# Redesigning an antibody Fv against an anti-anti-sigma factor

The target is the anti-anti-sigma factor from Chromatiaceae; the binder is an antibody Fv, with its heavy chain marked H: and its light chain L:, each numbered sequentially from its first residue.

Target sequence: MNTSRATASDPERLMLTGELTIYTVGETLAQLRAQLAEQPIRALDLSEVTELDGAGLQVLLWLCDTAQARGQPLRVVAHSTAVAEVLNLLQLNERLALTASPSGGTTS

Starting design, the first working design: VH: QVQLQETGGGLVQPGASMKLSCKASGFTLTTGVLYWVRQRPGQGLEWVAWIILGSGGTDYNDKVKGRATITRDTSSNTAYLQMSSLTSEDTAVYYCARDYRYDEYWGQGTTVTVSS VL: DIVLTQTPLTLPVSPGQRATISCRASQSMSGLLVSLYQWYQQKPGQPPKLLVYWAPNLASGVPARFSGSGSGTDFTLTIHPVEPEDFATYFCQQITPDGITFGGGTKLEIK

Backbone model:
Amino acid sequence: MNTSRATASDPERLMLTGELTIYTVGETLAQLRAQLAEQPIRALDLSEVTELDGAGLQVLLWLCDTAQARGQPLRVVAHSTAVAEVLNLLQLNERLALTASPSGGTTS
Amino acid sequence: QVQLQETGGGLVQPGASMKLSCKASGFTLTTGVLYWVRQRPGQGLEWVAWIILGSGGTDYNDKVKGRATITRDTSSNTAYLQMSSLTSEDTAVYYCARDYRYDEYWGQGTTVTVSS
Amino acid sequence: DIVLTQTPLTLPVSPGQRATISCRASQSMSGLLVSLYQWYQQKPGQPPKLLVYWAPNLASGVPARFSGSGSGTDFTLTIHPVEPEDFATYFCQQITPDGITFGGGTKLEIK
């Protein structure tokens, strides 16, 4: 799992790339803590997440809850089909504040 | 059809080394996590090692750390578990398994017997 | 290290009855605890078969008479009604970033 920031035009947007799973979550948490120490995360781009499991979901929920508690709520602005499948399976789309942003899902 | 087949078991002497193979078919060793689990005769399951197939990252049970190495070779589509300094406590059936998304597949196992 | 304690070790039941198997994990020392709990069935001479992933989700092809529940460090597997093919050994599993731990097993036996 890699994290990256957009250019200066959108410095509060964070992209996650690769596998967000129990096997990578230690590296992911370390990177997320380093990113939050630099500046807030207000937009989360999950379009390049290739795999999501229940542990990855716990991290996403923790990140959203942390942002809300700091008065700086974040939005998931894009997500992959892999993410959509897990969110639909566990019925968590609204909990992660998914909006009219593009999704790979089949919701009407 | 996804399959995993372990080979390389057999009788080994205490203090020797072994190298077990896990041949994958129906998928490539590039995604998910492959891991080894062993089961001593009449006993439960014990995790041995894993390799994260995307990154190559590995980790090991403390009981085998320092004497076990898990690797994979994508050209032969085979993973390996190499262990040294074998003792009778290493006598077990060794399984390989792959965890990917909601799916998990196990091989049929290979038996290692370390004679005392 | 994490220890998973399964109870009971042996569970005699008759077909048609309810079986309940418990799994309790020891606590981690770290901050944000991220872990996954799973359940496996194993019959003699066969590899383990995944029943419940990321508790409480049923694996593909697992009959609805199986259910996993629980939260935190306490998890249960329930089989209701027990069928003749369900007599086997059951293992809970915890996955953490540091490794995989299995419970000691529960043998479901015909009463």
């Amino acid at each position: 799992m890699n994290t990256s920031r957009a250019t200066a035009s959108d410095p509060e947007r964070l992209m996650l790339t690769g596998e967000l799973t129990i096997y990578t979550v230690g590296e992911t948490l370390a990177q997320l803590r380093a990113q939050l120490a630099e500046q807030p995360i207000r937009a989360l781009d999950l379009s390049e997440v290739t795999e999501l499991d229940g542990a990855g979901l716990q991290v996403l929920l923790w990140l959203c809850d942390t942002a809300q508690a700091r008065g700086q709520p974040l939005r998931v602005v894009a997500h992959s089909t892999a993410v959509a499948e897990v969110l639909n399976l566990l019925q968590l789309n609204e909990r992660l504040a998914l909006t009219a942003s593009p999704s790979g899902g089949t919701t009407s | 059809q996804v399959q995993l087949q372990e080979t390389g078991g057999g009788l080994v002497q205490p203090g020797a080394s072994m190298k077990l193979s896990c041949k994958a078919s129906g998928f490539t060793l590039t995604t998910g996590v492959l891991y080894w689990v062993r089961q001593r005769p009449g006993q439960g399951l014990e995790w041995v090692a894993w390799i994260i197939l995307g990154s190559g990252g590995t980790d090991y049970n403390d009981k085998v750390k320092g004497r076990a190495t898990i690797t994979r070779d994508t050209s032969s589509n085979t993973a390996y578990l190499q262990m040294s300094s074998l003792t009778s406590e290493d006598t077990a059936v060794y399984y390989c398994a792959r965890d990917y998304r909601y799916d998990e597949y196990w091989g049929q196992g290979t038996t290692v017997t370390v004679s005392s | 290290d994490i220890v998973l304690t399964q109870t009971p070790l042996t569970l005699p039941v008759s077909p048609g009855q309810r079986a309940t198997i418990s799994c309790r994990a020891s606590q981690s020392m770290s901050g944000l605890l991220v872990s996954l709990y799973q359940w496996y069935q194993q019959k003699p001479g066969q590899p383990p078969k995944l029943l419940v992933y990321w508790a409480p989700n049923l694996a593909s092809g697992v009959p609805a008479r199986f259910s996993g529940s629980g939260s935190g460090t306490d998890f249960t597997l329930t089989i209701h009604p027990v069928e003749p093919e369900d007599f086997a050994t059951y293992f809970c599993q915890q996955i953490t970033p540091d490794g995989i731990t299995f419970g000691g097993g529960t043998k479901l036996e015909i009463k």

Every structure and every effect described here was calculated, the effects from interface scores; none was measured in an experiment.

## H:Tyr100Val + H:Tyr102Phe

Swap in H:Tyr100Val + H:Tyr102Phe and the binder ends up, by prediction, binding about as well as the working design, which stays as it was. Both residues sit in CDR-H3. H:Tyr100 rests against target Glu51, and valine loses that contact. H:Tyr102 lies against target Val86 and Leu89, and phenylalanine keeps both neighbors, probably because it keeps the aromatic ring. Nearby, H:Arg101 trades a backbone hydrogen bond to target Glu51 for a salt bridge with the same residue.

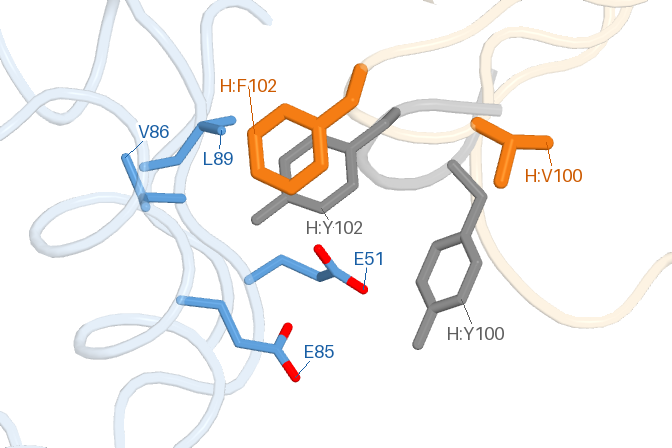
H:Tyr100Val and H:Tyr102Phe near target Glu51, Glu85, Val86 and Leu89, with the old side chains in gray, the new ones in orange and the target's residues in blue. In every panel, a dashed line is a polar contact in that particular model; only those that persist from model to model count as bonds in the text.

## H:Val33Met + L:Pro97Tyr

The target is predicted to associate far less readily with the H:Val33Met + L:Pro97Tyr mutant than with the working design, so neither replacement is kept. In the working design, H:Val33 in CDR-H1 sits against target Tyr23, and L:Pro97 in CDR-L3 against target Ile22 and Val25. For the mutant, the model settles on no trustworthy arrangement, so there are no new contacts to read. Both new side chains are larger than the old ones, and crowding is a possible reason, but the pair cannot be separated.

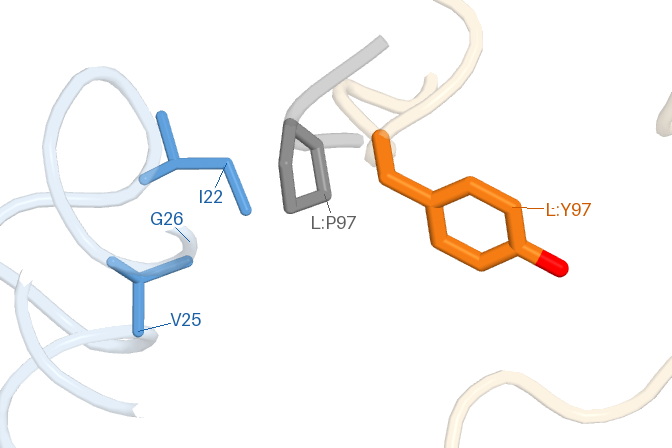
L:Pro97Tyr laid onto the earlier design's pose, near target Ile22, Val25 and Gly26.

## H:Ile52Tyr + L:Thr96Asp

For H:Ile52Tyr + L:Thr96Asp, the predicted affinity shows a large loss, and the working design is unchanged. H:Ile52, in CDR-H2, offers a compact greasy surface to target Tyr23. L:Thr96, in CDR-L3, makes only slight contact with target Ile22. Here too the mutant's modelled pose is too uncertain to interpret, so the contacts cannot say which replacement does the harm, or how.

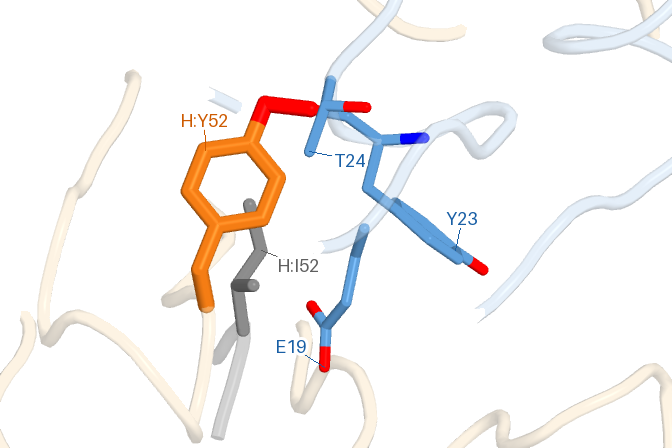
H:Ile52Tyr near target Glu19, Tyr23 and Thr24.

## L:Val34Ile + L:Tyr53Thr

Following L:Val34Ile + L:Tyr53Thr, the binder–target complex shows essentially unchanged predicted binding, and the working design stays as it was. L:Val34, in CDR-L1, nestles against target Val25, Ala55 and Gln58. Isoleucine is also greasy and only slightly larger; it keeps Val25 and Ala55 but loses Gln58. L:Tyr53, a framework residue, touches target Leu89, and threonine gives that up. The near-even result suggests that this framework contact contributes little.

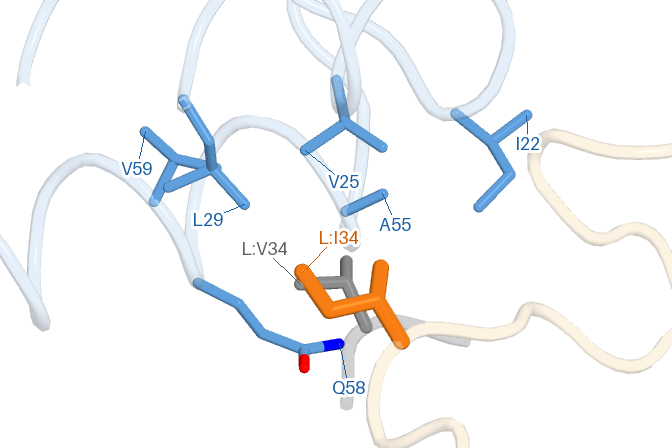
L:Val34Ile near target Ile22, Val25, Leu29, Ala55, Gln58 and Val59.

## H:Val33Ala + L:Asn57Ile

Swap in H:Val33Ala + L:Asn57Ile and the binder ends up plainly stronger by prediction; both replacements carry forward into the working design. H:Ala33 is smaller than valine yet still meets target Tyr23. In CDR-L2, polar L:Asn57 only grazes target Leu90, whereas L:Ile57 lies against both Leu89 and Leu90. Matching a greasy side chain to two leucines is a likely source of the gain, although the smaller residue at H:33 may share in it.

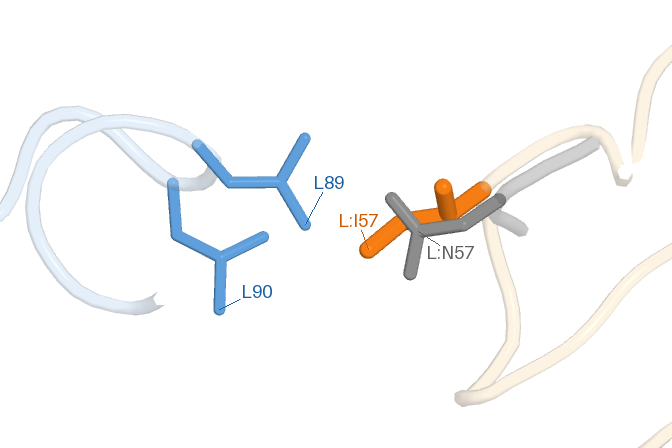
L:Asn57Ile near target Leu89 and Leu90.

## L:Leu33Val + L:Tyr53Phe

The target is predicted to associate more readily with the L:Leu33Val + L:Tyr53Phe mutant than with the working design, and both replacements are carried forward. The contacts do not explain why. L:33, in CDR-L1, has only a light touch on target Gln58 before and after. L:53 likewise keeps a marginal contact with target Leu89, whether tyrosine or phenylalanine is there.

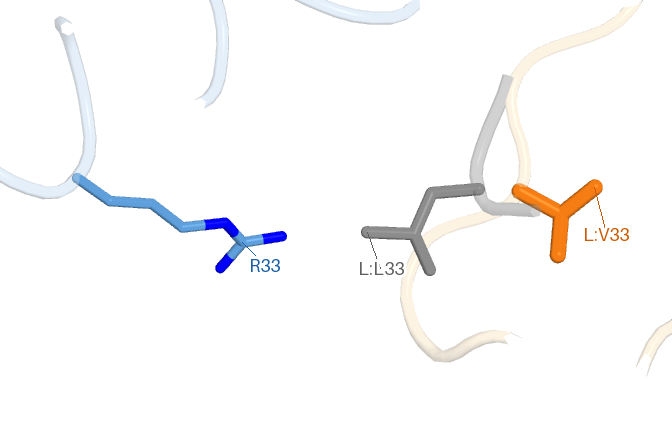
L:Leu33Val near target Arg33.

## H:Ile52Phe + L:Trp54Val

For H:Ile52Phe + L:Trp54Val, the predicted affinity shows a large loss, and neither replacement is kept. H:Ile52 sits against target Tyr23. L:Trp54, in CDR-L2, is a broad aromatic side chain spanning target Asp53, Gly54 and Val86. The mutant's pose cannot be modelled with confidence, so its contacts are unknown. Valine is much smaller than tryptophan and may be unable to cover the same surface, but phenylalanine at H:52 could be equally to blame.

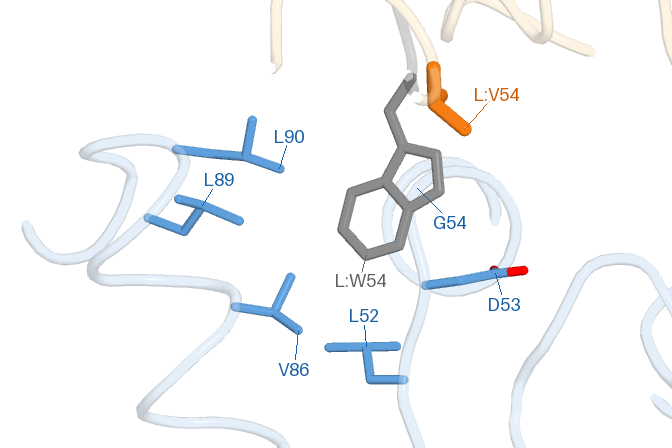
L:Trp54Val laid onto the earlier design's pose, near target Leu52, Asp53, Gly54, Val86, Leu89 and Leu90.

## L:Leu32Lys + L:Trp54Thr

Following L:Leu32Lys + L:Trp54Thr, the complex shows severely impaired predicted binding, and the working design stands. L:Leu32, in CDR-L1, rests against target Leu29 and Trp62; lysine has no lasting contact there. L:Thr54 keeps Gly54 but loses Asp53 and Val86. L:Ile57 also loses Leu89, and L:Pro97 loses Val25. New contacts from L:Val33 to Leu29 and from the backbone of H:Gly32 to Glu19 do not make up for this. A likely factor is that charged lysine suits a greasy patch poorly, though the tryptophan is lost at the same time.

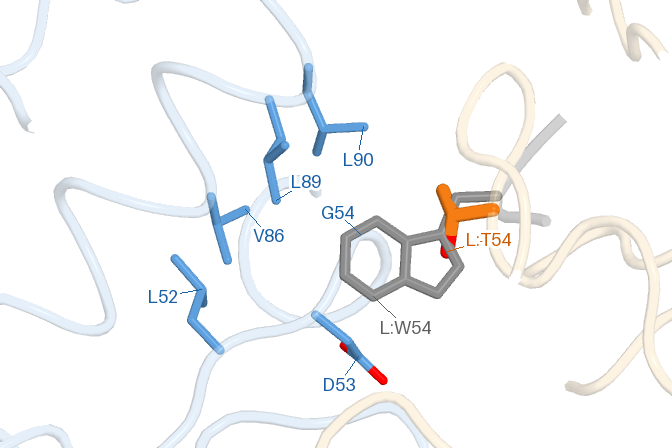
L:Trp54Thr near target Leu52, Asp53, Gly54, Val86, Leu89 and Leu90.

## H:Ile52Thr + L:Trp54Tyr

Swap in H:Ile52Thr + L:Trp54Tyr and the binder ends up weaker by prediction, so the working design is unchanged. H:Thr52 still meets target Tyr23, but with a more polar side chain. L:Tyr54 keeps Asp53 and Gly54 and loses Val86, plausibly because its ring system is smaller than tryptophan's. H:Arg101 also shifts, leaving Glu51 and resting against Ala82. The two replacements cannot be weighed separately.

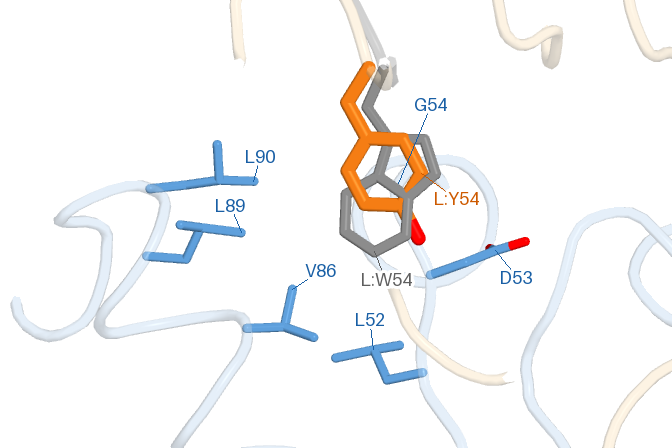
L:Trp54Tyr, from the mutant with H:Ile52Thr, near target Leu52, Asp53, Gly54, Val86, Leu89 and Leu90.

## H:Ala33Glu + L:Val33His

The target is predicted to associate less readily with the H:Ala33Glu + L:Val33His mutant than with the working design, which is kept. H:Glu33 still sits against target Tyr23, but its negative charge now lies close to target Glu19 and Glu51. Repulsion between like charges probably contributes. L:His33 keeps the same faint contact with Gln58 that valine has, so the contacts reveal nothing about its share.

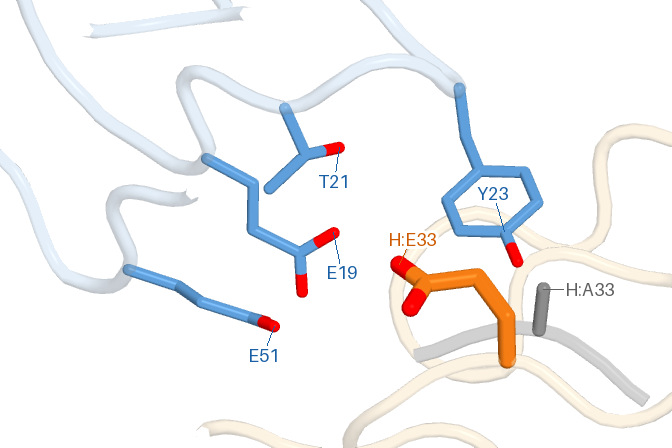
H:Ala33Glu near target Glu19, Thr21, Tyr23 and Glu51.

## H:Tyr102Pro + L:Trp54Tyr

For H:Tyr102Pro + L:Trp54Tyr, the predicted affinity shows a loss, and neither replacement is kept. In the working design, H:Tyr102 now hydrogen-bonds to target Glu85 and sits against Val86. Proline has no lasting contact with the target, as might be expected of a small side chain with neither ring nor hydroxyl. L:Tyr54 again keeps Asp53 and Gly54 without Val86, and H:Arg101 loses its packing against Glu51.

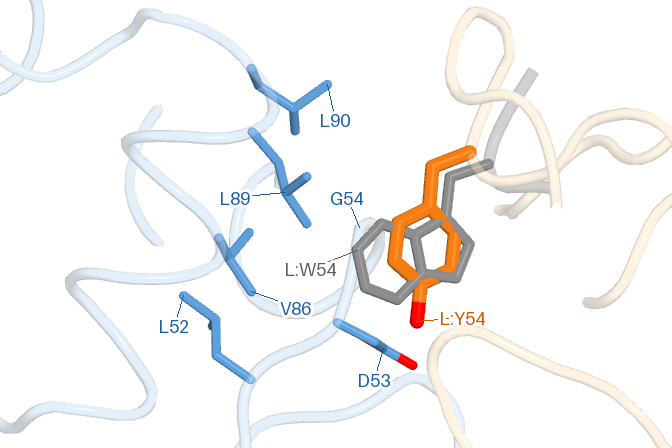
L:Trp54Tyr, from the mutant with H:Tyr102Pro, near target Leu52, Asp53, Gly54, Val86, Leu89 and Leu90.

## H:Trp50Met + L:Val34His

Following H:Trp50Met + L:Val34His, the complex shows severely impaired predicted binding, and the working design stands. In CDR-H2, methionine still meets target Tyr23 as H:Trp50 does. L:His34 loses the packing against Val25, Ala55 and Gln58, keeping only a backbone hydrogen bond to Gln58, while L:Ser35 loses its own. L:Val33 moves in against those three residues, but L:Ile57 loses Leu89 and L:Pro97 loses Val25. Histidine's polarity probably fits this greasy pocket poorly; the tryptophan's share remains open.

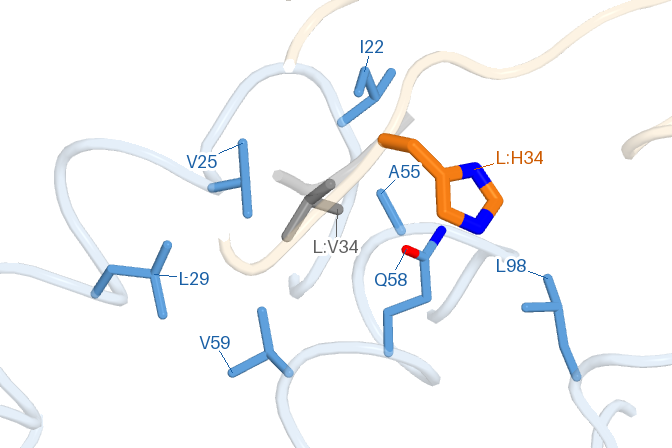
L:Val34His near target Ile22, Val25, Leu29, Ala55, Gln58, Val59 and Leu98.

## H:Asp99Tyr + H:Tyr100Lys

Swap in H:Asp99Tyr + H:Tyr100Lys and the binder ends up weaker by prediction, so both are dropped. H:Asp99, in CDR-H3, hydrogen-bonds to target Tyr23; H:Tyr99 still rests against Tyr23 but lacks the bond. H:Lys100 keeps the contact with Glu51, yet its opposite charge brings no predicted net benefit. Next door, H:Tyr102 loses Val86. These contacts do not show which change matters most.

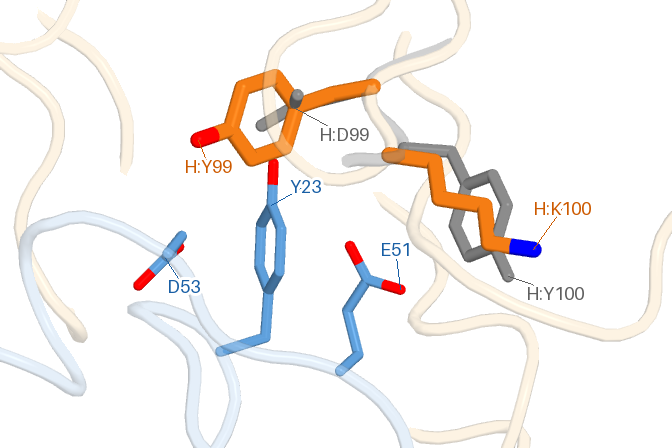
H:Asp99Tyr and H:Tyr100Lys near target Tyr23, Glu51 and Asp53.

## H:Ile52Tyr + L:Leu36Val

The target is predicted to associate far less readily with the H:Ile52Tyr + L:Leu36Val mutant than with the working design, which is unchanged. H:Tyr52 actually gains contacts, adding Thr24 and a hydrogen bond to Glu19 while keeping Tyr23. In CDR-L1, L:Val36 keeps Gly54 and Ala55 but loses Ile22, consistent with its shorter side chain. That small loss seems too little to explain so large a drop, and the added contacts at H:52 clearly do not rescue it.

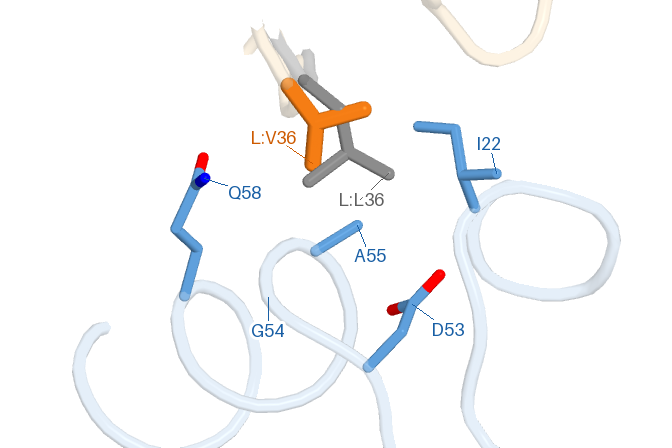
L:Leu36Val near target Ile22, Asp53, Gly54, Ala55 and Gln58.

## H:Arg101Tyr + L:Ser35Asn

For H:Arg101Tyr + L:Ser35Asn, the predicted affinity shows a loss, and the working design stays. H:Arg101, in CDR-H3, forms a salt bridge with target Glu85, and also packs against Glu51 and makes a backbone hydrogen bond to it. Tyrosine holds none of these. L:Asn35 keeps the backbone hydrogen bond to Gln58. Losing a positive charge between two acidic residues is the likelier cause, though not an isolated one.

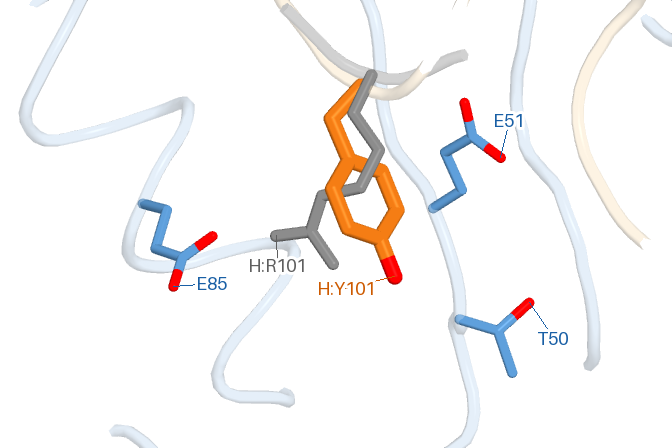
H:Arg101Tyr near target Thr50, Glu51 and Glu85.

## H:Asp99Phe + L:Pro97Met

Following H:Asp99Phe + L:Pro97Met, the complex shows improved predicted binding, and both replacements join the working design. The contacts do not explain it. H:Phe99 gives up the hydrogen bond and packing to target Tyr23 without a lasting contact in return. L:Met97 leaves Ile22 and Val25 for Gly26, and H:Arg101 no longer rests against Glu51. At the least, the Asp99 hydrogen bond appears dispensable in this setting.

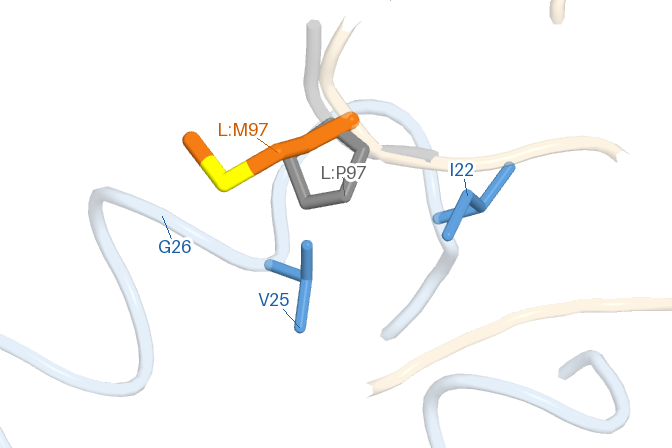
L:Pro97Met near target Ile22, Val25 and Gly26.

## H:Gly32Ser + H:Ala33Arg

Swap in H:Gly32Ser + H:Ala33Arg and the binder ends up weaker by prediction, and neither is kept. H:Arg33 forms salt bridges with target Glu19 and Glu51, hydrogen-bonds to Thr21 and still meets Tyr23. H:Ser32 keeps only a light touch on Glu51, where glycine also brushes Glu19 and Tyr23. The new contacts look favorable, so they do not explain the result; the bulk of arginine in place of alanine may carry a cost.

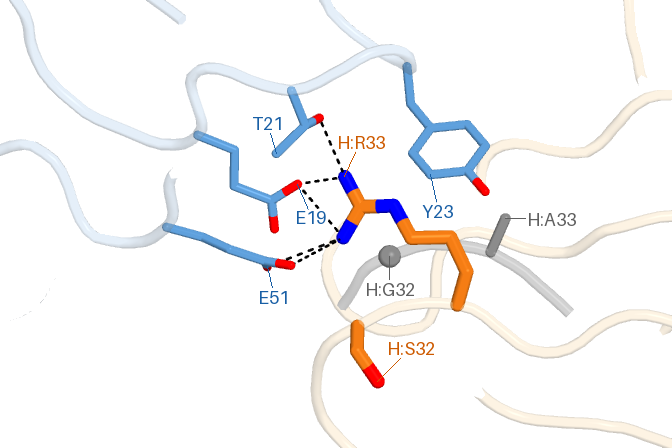
H:Gly32Ser and H:Ala33Arg near target Glu19, Thr21, Tyr23 and Glu51.

## The best design

The overall best is the working design carrying H:Val33Ala, H:Asp99Phe, L:Leu33Val, L:Tyr53Phe, L:Asn57Ile and L:Pro97Met. It is predicted to bind far better than the starting design.

Best design: VH: QVQLQETGGGLVQPGASMKLSCKASGFTLTTGALYWVRQRPGQGLEWVAWIILGSGGTDYNDKVKGRATITRDTSSNTAYLQMSSLTSEDTAVYYCARFYRYDEYWGQGTTVTVSS VL: DIVLTQTPLTLPVSPGQRATISCRASQSMSGLVVSLYQWYQQKPGQPPKLLVFWAPILASGVPARFSGSGSGTDFTLTIHPVEPEDFATYFCQQITMDGITFGGGTKLEIK

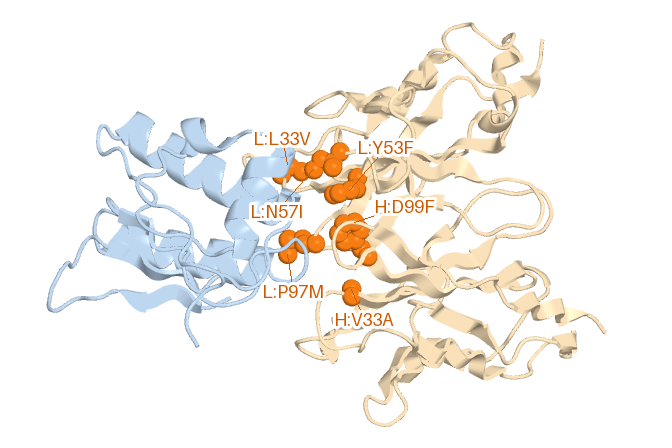
The whole complex, with the target in pale blue, the binder in pale orange and the side chains that differ from the start as orange spheres.

## What this target wants from a binder

The predictions favor a mostly greasy light-chain surface. L:Leu32, L:Val34 and L:Leu36 cover the target from Ile22 to Trp62, and L:Ile57 meets Leu89 and Leu90. Isoleucine is tolerated at L:34, while lysine at L:32 and histidine at L:34 each appear in much weaker mutants. L:54 favors tryptophan: valine, threonine and tyrosine all coincide with losses, though always beside another replacement.

On the heavy chain, Tyr23 is the hub, met by H:Ala33, H:Trp50 and H:Ile52. The predictions favor a small residue at H:33, since methionine, glutamate and arginine all accompany losses. They favor isoleucine at H:52, where tyrosine fares very badly with two different partners. H:Arg101 suits the acidic Glu85, and an aromatic residue at H:102 suits Val86 and Leu89.

What to avoid, then, is charge or polarity against the greasy patches, bulk at H:33, and trust in contact number alone: some mutants gain contacts and are still predicted to bind worse. Because the replacements came in pairs, each of these lessons is a lead to test singly.